# Mutating a nanobody against a clostridial YlbF family regulator

The target is a YlbF family regulator from Clostridia, possibly just one domain of it. Its binding site is a helical surface that mixes hydrophobic side chains with polar and charged ones.

Target sequence: MDILKMAKQLGEAIADSTEMQELKKAEAMLMLDREAKELYQKYMKAKFKKQKAELLNKNVTSDFREIENRALKNPLLKRLISCQESFNRLIKNVNAVMAFAIEETPLDGGCFKKCHGNCGKCTEGVVNSCDGYTDDKTI

Starting nanobody: QVQLQESGGGLVQPGGSLRLSCAASGSTFGIYMMGWYRQAPGKQRELVAAIDLFSFTFYADSVKGRFTISRDNAKNTVYLQMNSLKPEDTAVYYCTAELFGMDGPYWGQGTQVTVSS

Numbering is sequential along each chain, without an antibody scheme. The nanobody starts with CDR2 against target Tyr40, Met44 and Phe48, while CDR1, CDR3 and the framework add further contacts. All structures and binding changes come from a model's prediction of each variant's interface, and none is measured.

## Phe54→Leu

Binder Phe54, in CDR2, rests against target Leu30, Met31 and Tyr40. Leucine here is predicted to disfavor binding, so the starting design stays. The variant has no reliable pose, suggesting that the starting arrangement depends on the ring's broad surface.

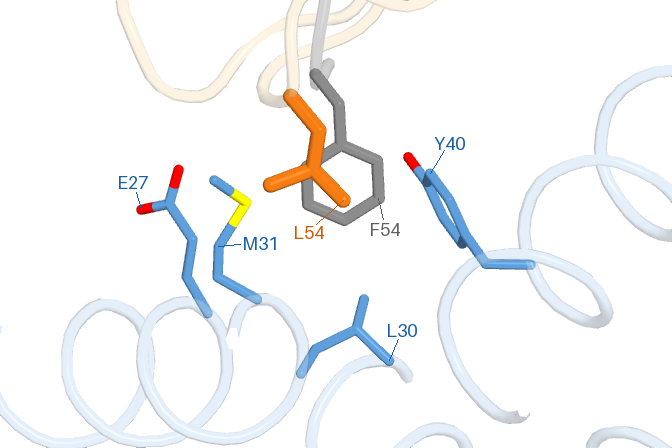
Phe54→Leu near target Glu27, Leu30, Met31 and Tyr40, with the old side chain gray, the new one orange and target residues blue. In every panel, a dashed line is a polar contact in that particular model; the text counts only contacts that most of the models share.

## Ile31→Thr, Met33→Gln and Phe54→Tyr

In CDR1, Ile31 touches target Leu23 and Met33 touches target Met44 and Phe48; both change along with Phe54. This variant is a weaker predicted hit than the running best. It cannot be placed confidently, perhaps because three hydrophobic contacts become more polar at once.

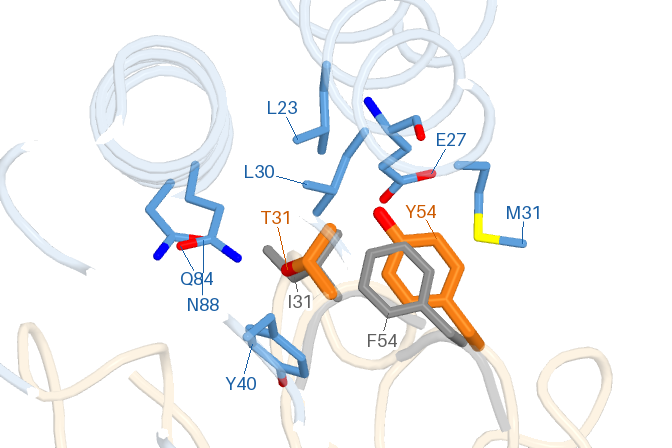
Phe54→Tyr and Ile31→Thr, laid onto the earlier pose, near target Leu23, Met31 and Tyr40.

## Tyr32→Lys, Phe54→Leu and Gly104→Pro

CDR1's Tyr32 grazes target Asn88, Phe54 covers the patch around target Met31, and CDR3's Gly104 has no steady contact. Once these mutations are in, predicted affinity is higher, and this becomes the running best.

The pose shifts. Leu54 meets target Glu27, Met31 and Tyr40, binder Phe29 reaches target Ile14 and Ile91, and binder Asp52 hydrogen-bonds to Tyr40. Binder Met33 leaves target Met44, and framework contacts with target Gln51 and Leu55 disappear. Since leucine alone was unfavorable, Lys32, Pro104 or both probably help. Neither holds the target steadily, so they may act through loop shape.

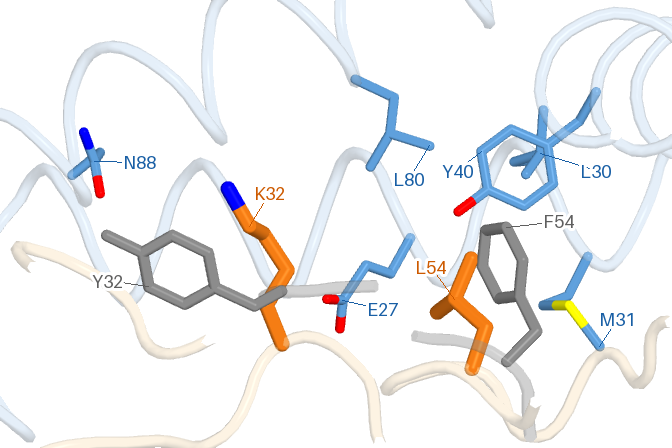
Phe54→Leu and Tyr32→Lys with target Glu27, Met31, Tyr40 and Asn88.

## Leu53→Asn

Leu53 in CDR2 lies against target Glu27. With asparagine there, the modelled hold is tighter, and the mutation is kept. Asn53 hydrogen-bonds to Glu27, and the backbone of binder Thr57 gains a hydrogen bond to target Gln41. An amide likely suits the carboxylate better than a hydrocarbon does.

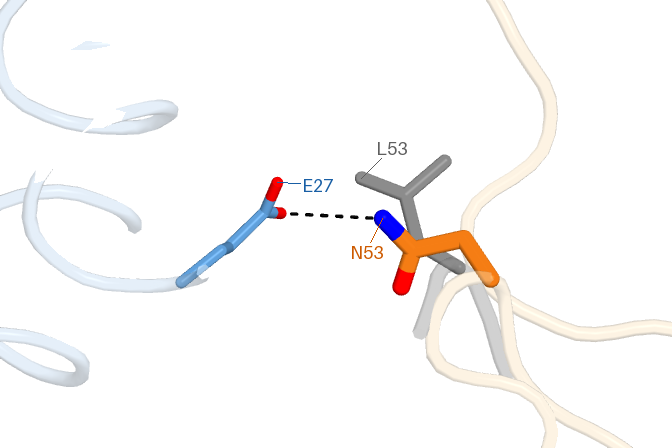
Leu53→Asn beside target Glu27.

## Asn53→Arg and Leu54→Trp

Both old residues contact target Glu27, Asn53 through its hydrogen bond. These mutations likely make the nanobody a far looser binder than the running best.

Arg53 forms a salt bridge with Glu27, while Trp54 hydrogen-bonds to it and touches target Met31, Tyr40 and Leu80. However, binder Thr57 loses its bond to target Gln41. Two bulky residues may displace the loop despite their attractive contacts.

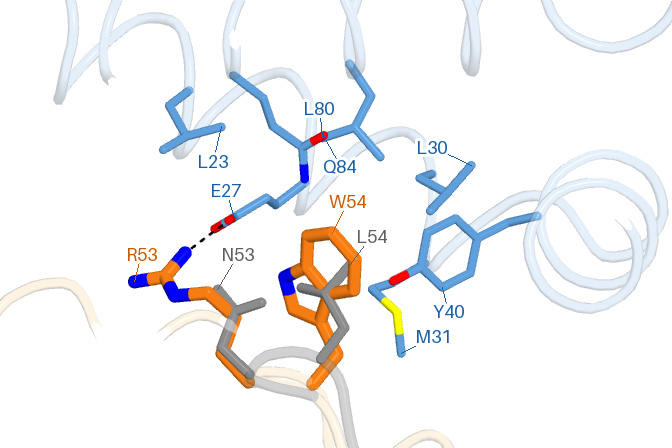
Leu54→Trp and Asn53→Arg among target Glu27, Met31, Tyr40 and Leu80.

## Lys32→Leu, Asp52→Ser and Phe58→Arg

In the running best, Lys32 brushes target Gln84, Asp52 bonds to target Tyr40, and CDR2's Phe58 covers target Gln41, Met44 and Phe48. Together these mutations are predicted to strongly disfavor binding. No dependable pose emerges. Shortening residue 52 or putting a charge on a hydrophobic patch could each be responsible.

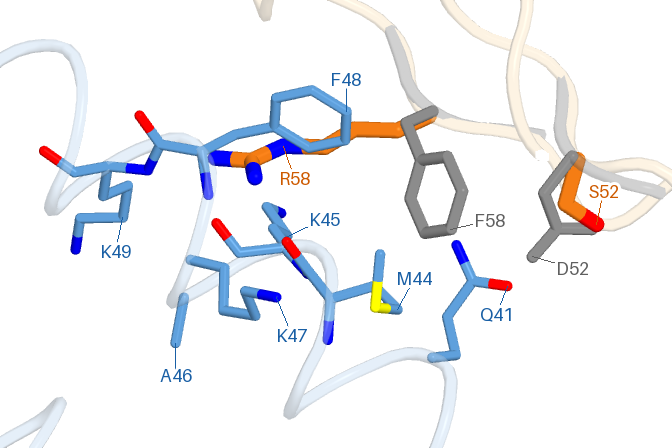
Phe58→Arg and Asp52→Ser, laid onto the earlier pose, near target Gln41, Met44, Lys45 and Phe48.

## Phe56→Trp

Phe56 in CDR2 sits among target Met31, Lys37, Tyr40 and Gln41. The tryptophan variant is a much weaker predicted hit than the running best. Trp56 keeps the first three contacts, but both it and binder Thr57 lose Gln41. The larger ring probably fits only by nudging the neighboring backbone away.

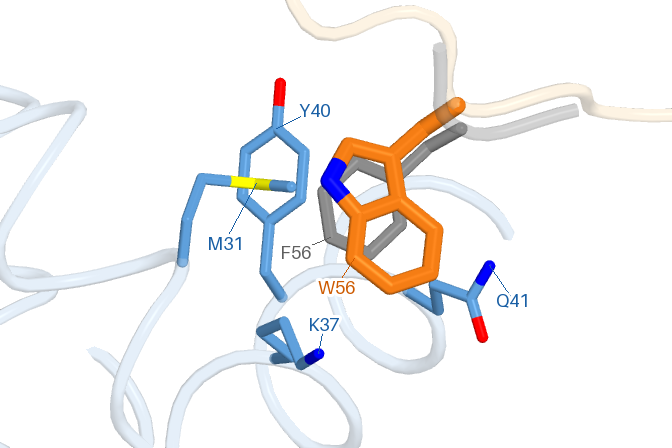
Phe56→Trp among target Met31, Lys37, Tyr40 and Gln41.

## Phe58→Leu and Gly101→Thr

Phe58 contacts target Gln41, Met44 and Phe48, while the backbone of CDR3's Gly101 hydrogen-bonds to target Asn88. With both mutations in, expected affinity is much lower.

Leu58 trades Gln41 for target Lys45. Thr101 touches target Asn88, Ile91 and Lys92 but lacks the backbone bond, which may require glycine's small size or flexibility.

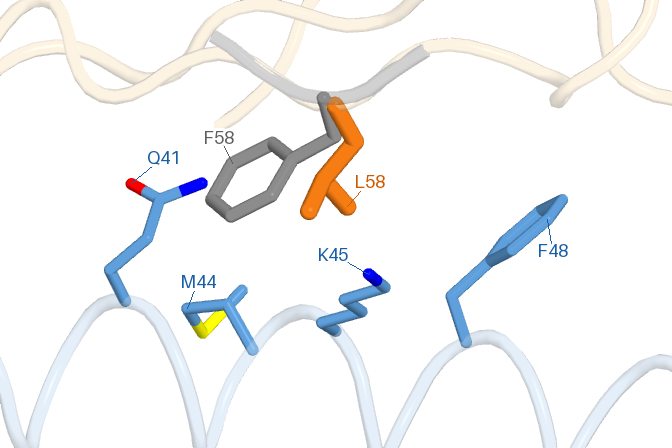
Phe58→Leu beside target Gln41, Met44, Lys45 and Phe48.

## Phe58→Leu

Here only the ring lying on target Gln41, Met44 and Phe48 is replaced. The computed hold is about the same, so Phe58 stays.

Leu58 again meets target Met44, Lys45 and Phe48. Binder Asp52 and Phe56 pick up Met44, while binder Lys32 nears the like charge of target Lys47. Leucine is tolerated, which points to Gly101→Thr as the main cost in the previous variant.

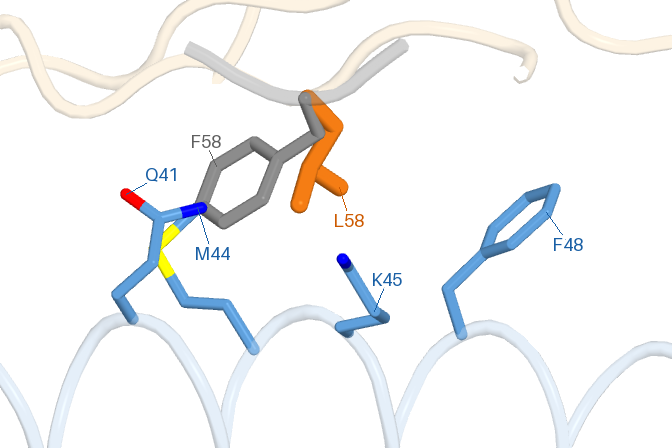
Phe58→Leu with target Gln41, Met44, Lys45 and Phe48.

## Phe29→Tyr, Asp52→Asn and Asn53→Thr

CDR1's Phe29 skims target Phe87, while Asp52 and Asn53 bond to target Tyr40 and Glu27, respectively. The three mutations likely give a looser binder than the running best.

Tyr29 grazes target Ile14, Asn52 retains the Tyr40 bond, and binder Leu54 gains target Met31. Thr53 hardly reaches Glu27, making that lost hydrogen bond a plausible cause, though it is not isolated.

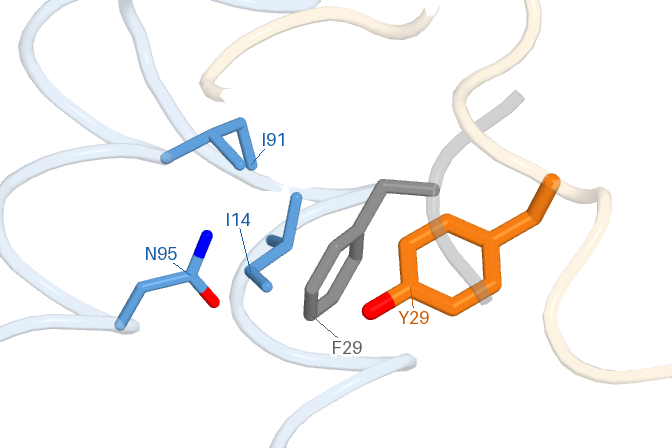
Phe29→Tyr near target Ile14, Ile91 and Asn95.

## Asp52→Phe and Leu54→Phe

Asp52 bonds to target Tyr40, and Leu54 leans on target Glu27. Phenylalanine at both positions is predicted to strongly disfavor binding.

Phe54 still touches Glu27. Phe52 gives up the hydrogen bond and lies on target Met44 and Phe48, while binder Phe58 loses Phe48 and binder Thr57 loses target Gln41. The ring at 52 may be crowding out its neighbors.

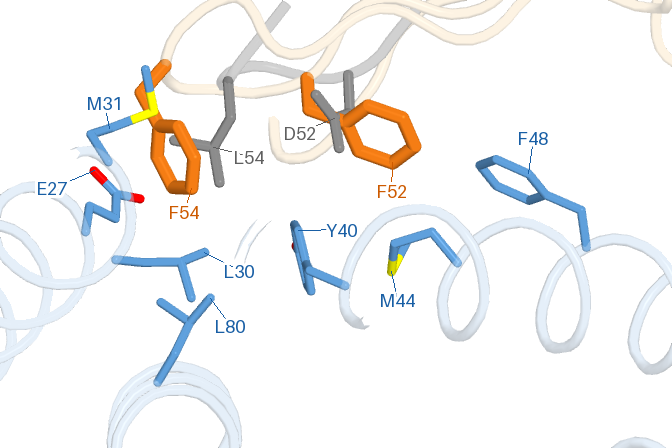
Leu54→Phe and Asp52→Phe with target Glu27, Tyr40, Met44 and Phe48.

## Phe56→Leu, Phe100→Leu and Gly101→Gln

Phe56 nestles beside target Tyr40; in CDR3, Phe100 now touches target Phe87 and Gly101 bonds to target Asn88. This variant is a far weaker predicted hit than the running best. Its placement is uncertain, so contacts cannot separate the loss of two rings from the loss of glycine.

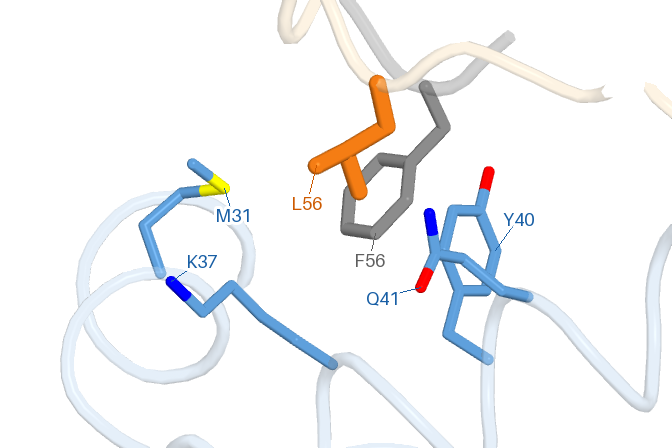
Phe56→Leu among target Met31, Lys37, Tyr40 and Gln41.

## Phe100→Tyr and Met102→Val

Phe100 rests on target Phe87, and Met102, also in CDR3, just reaches target Asn95. Once both mutations are in, predicted affinity is higher, and both carry forward.

Tyr100 contacts target Leu23, Gln84, Phe87 and Asn88, while Val102 only grazes Asn95. Binder Gly101 adds a backbone bond to Asn95, and binder Leu54 gains target Met31. Tyrosine plausibly suits this partly polar patch, although valine may also help position the loop.

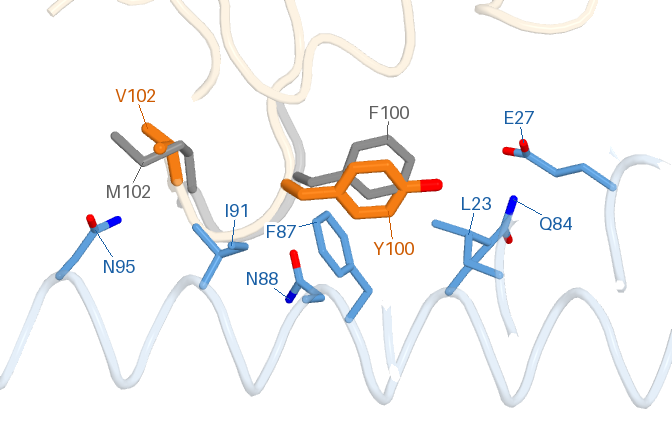
Phe100→Tyr and Met102→Val near target Leu23, Gln84, Phe87, Asn88 and Asn95.

## Asp52→Arg and Tyr100→Gly

Asp52 bonds to target Tyr40, and Tyr100 covers the patch around target Phe87. With arginine and glycine in their places, the modelled hold is far looser. No convincing pose remains, probably because CDR2 and CDR3 each lose an anchor.

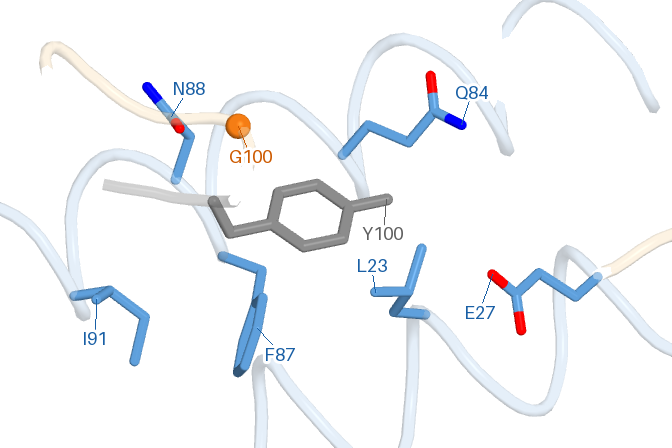
Tyr100→Gly, laid onto the earlier pose, near target Leu23, Gln84, Phe87 and Asn88.

## Phe56→Trp and Gly101→His

Phe56 touches target Met31, Lys37, Tyr40 and Gln41, and Gly101 bonds to target Asn88 and Asn95. This pair likely makes a much looser binder than the running best. The variant cannot be positioned reliably. Tryptophan was already costly alone, so histidine's share is unknown.

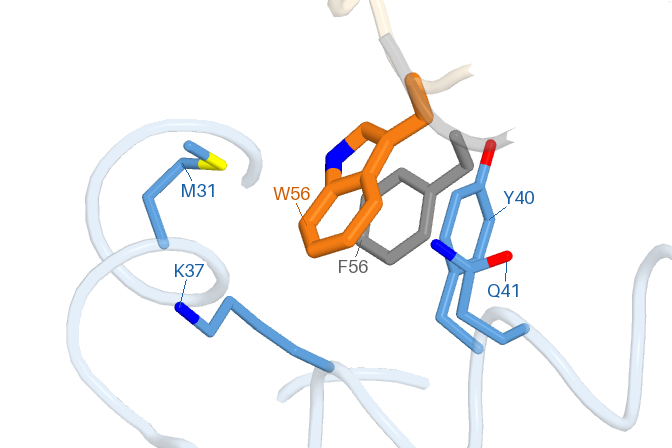
Phe56→Trp beside target Met31, Lys37, Tyr40 and Gln41.

## Leu99→His and Asp103→Trp

In CDR3, Leu99 brushes target Asn88 and Asp103 forms a salt bridge with target Lys92. These mutations are predicted to disfavor binding. Neither new residue makes steady contact, and binder Gly101 loses its bond to target Asn95. The salt bridge may help keep this stretch against the helix.

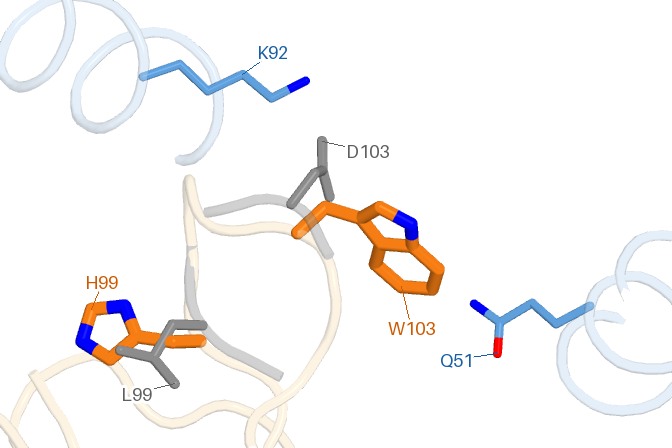
Asp103→Trp and Leu99→His with target Gln51 and Lys92.

## Leu54→Val

Leu54 contacts target Glu27, Met31 and Tyr40. The valine variant is a weaker predicted hit than the running best. Val54 keeps Glu27 and Met31 but seems too short to reach Tyr40. Binder Ala50 gains target Phe48 while binder Gly101 loses its bond to target Asn95, suggesting a small adjustment across the interface.

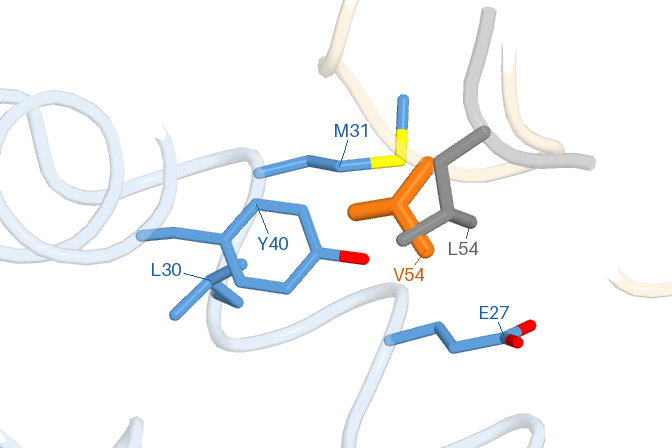
Leu54→Val near target Glu27, Leu30, Met31 and Tyr40.

## Phe56→Tyr and Tyr100→Arg

Phe56 lies beside target Tyr40 and Gln41, and Tyr100 against target Leu23 and Phe87, among others. With both mutations in, expected affinity is much lower. There is no trustworthy pose to inspect, but the hydroxyl may crowd position 56, and arginine may replace the ring at 100 poorly.

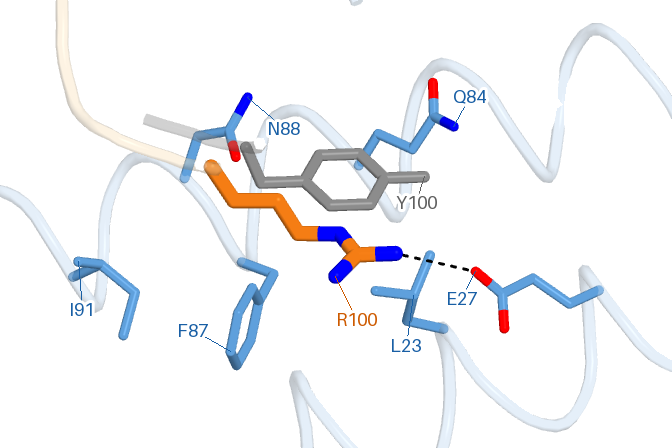
Tyr100→Arg near target Leu23, Gln84, Phe87 and Asn88.

## The final design and what this target wants

The overall best is the variant that introduces Phe100→Tyr and Met102→Val, on top of Tyr32→Lys, Leu53→Asn, Phe54→Leu and Gly104→Pro. It is predicted to bind far better than the start, with a confidently modelled interface.

Final sequence: QVQLQESGGGLVQPGGSLRLSCAASGSTFGIKMMGWYRQAPGKQRELVAAIDNLSFTFYADSVKGRFTISRDNAKNTVYLQMNSLKPEDTAVYYCTAELYGVDPPYWGQGTQVTVSS

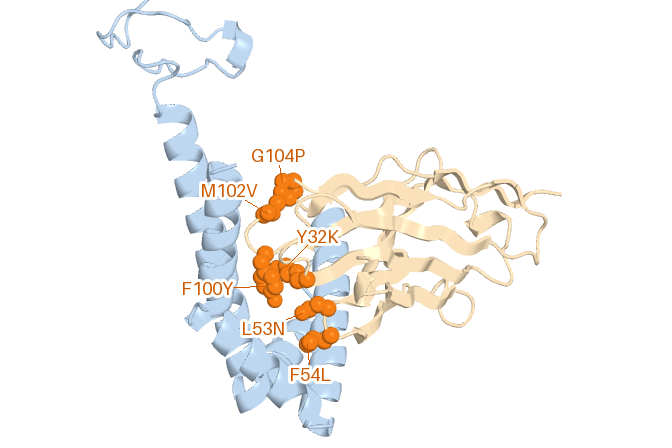
The final complex, with the target pale blue, the binder pale orange and side chains that differ from the start as orange spheres.

The predictions favor an interface carried by CDR2 and CDR3, supported by binder Phe29 on target Ile14, Met20 and Phe87, and binder Met33 and Leu47 on target Phe48.

In CDR2, they favor compact hydrogen-bonding residues at 52 and 53: aspartate for target Tyr40 and asparagine for target Glu27. Hydrophobic residues follow. Position 54 prefers leucine to valine, although leucine is unfavorable in the starting background. Position 56 does best with phenylalanine, while 58 accepts phenylalanine or leucine.

In CDR3, they favor Tyr100 against target Phe87 (introduced together with Val102), Gly101 for backbone bonds to target Asn88 and Asn95, and an acidic residue at 103 facing target Lys92.

They argue against tryptophan at 56 and, less directly because the mutations come in groups, against bulk at 52 and 53, a side chain at 101, or losing the ring at 100. Extra contacts do not ensure better predicted binding: several unfavorable variants gain some while losing the backbone hydrogen bonds of binder Thr57 or Gly101.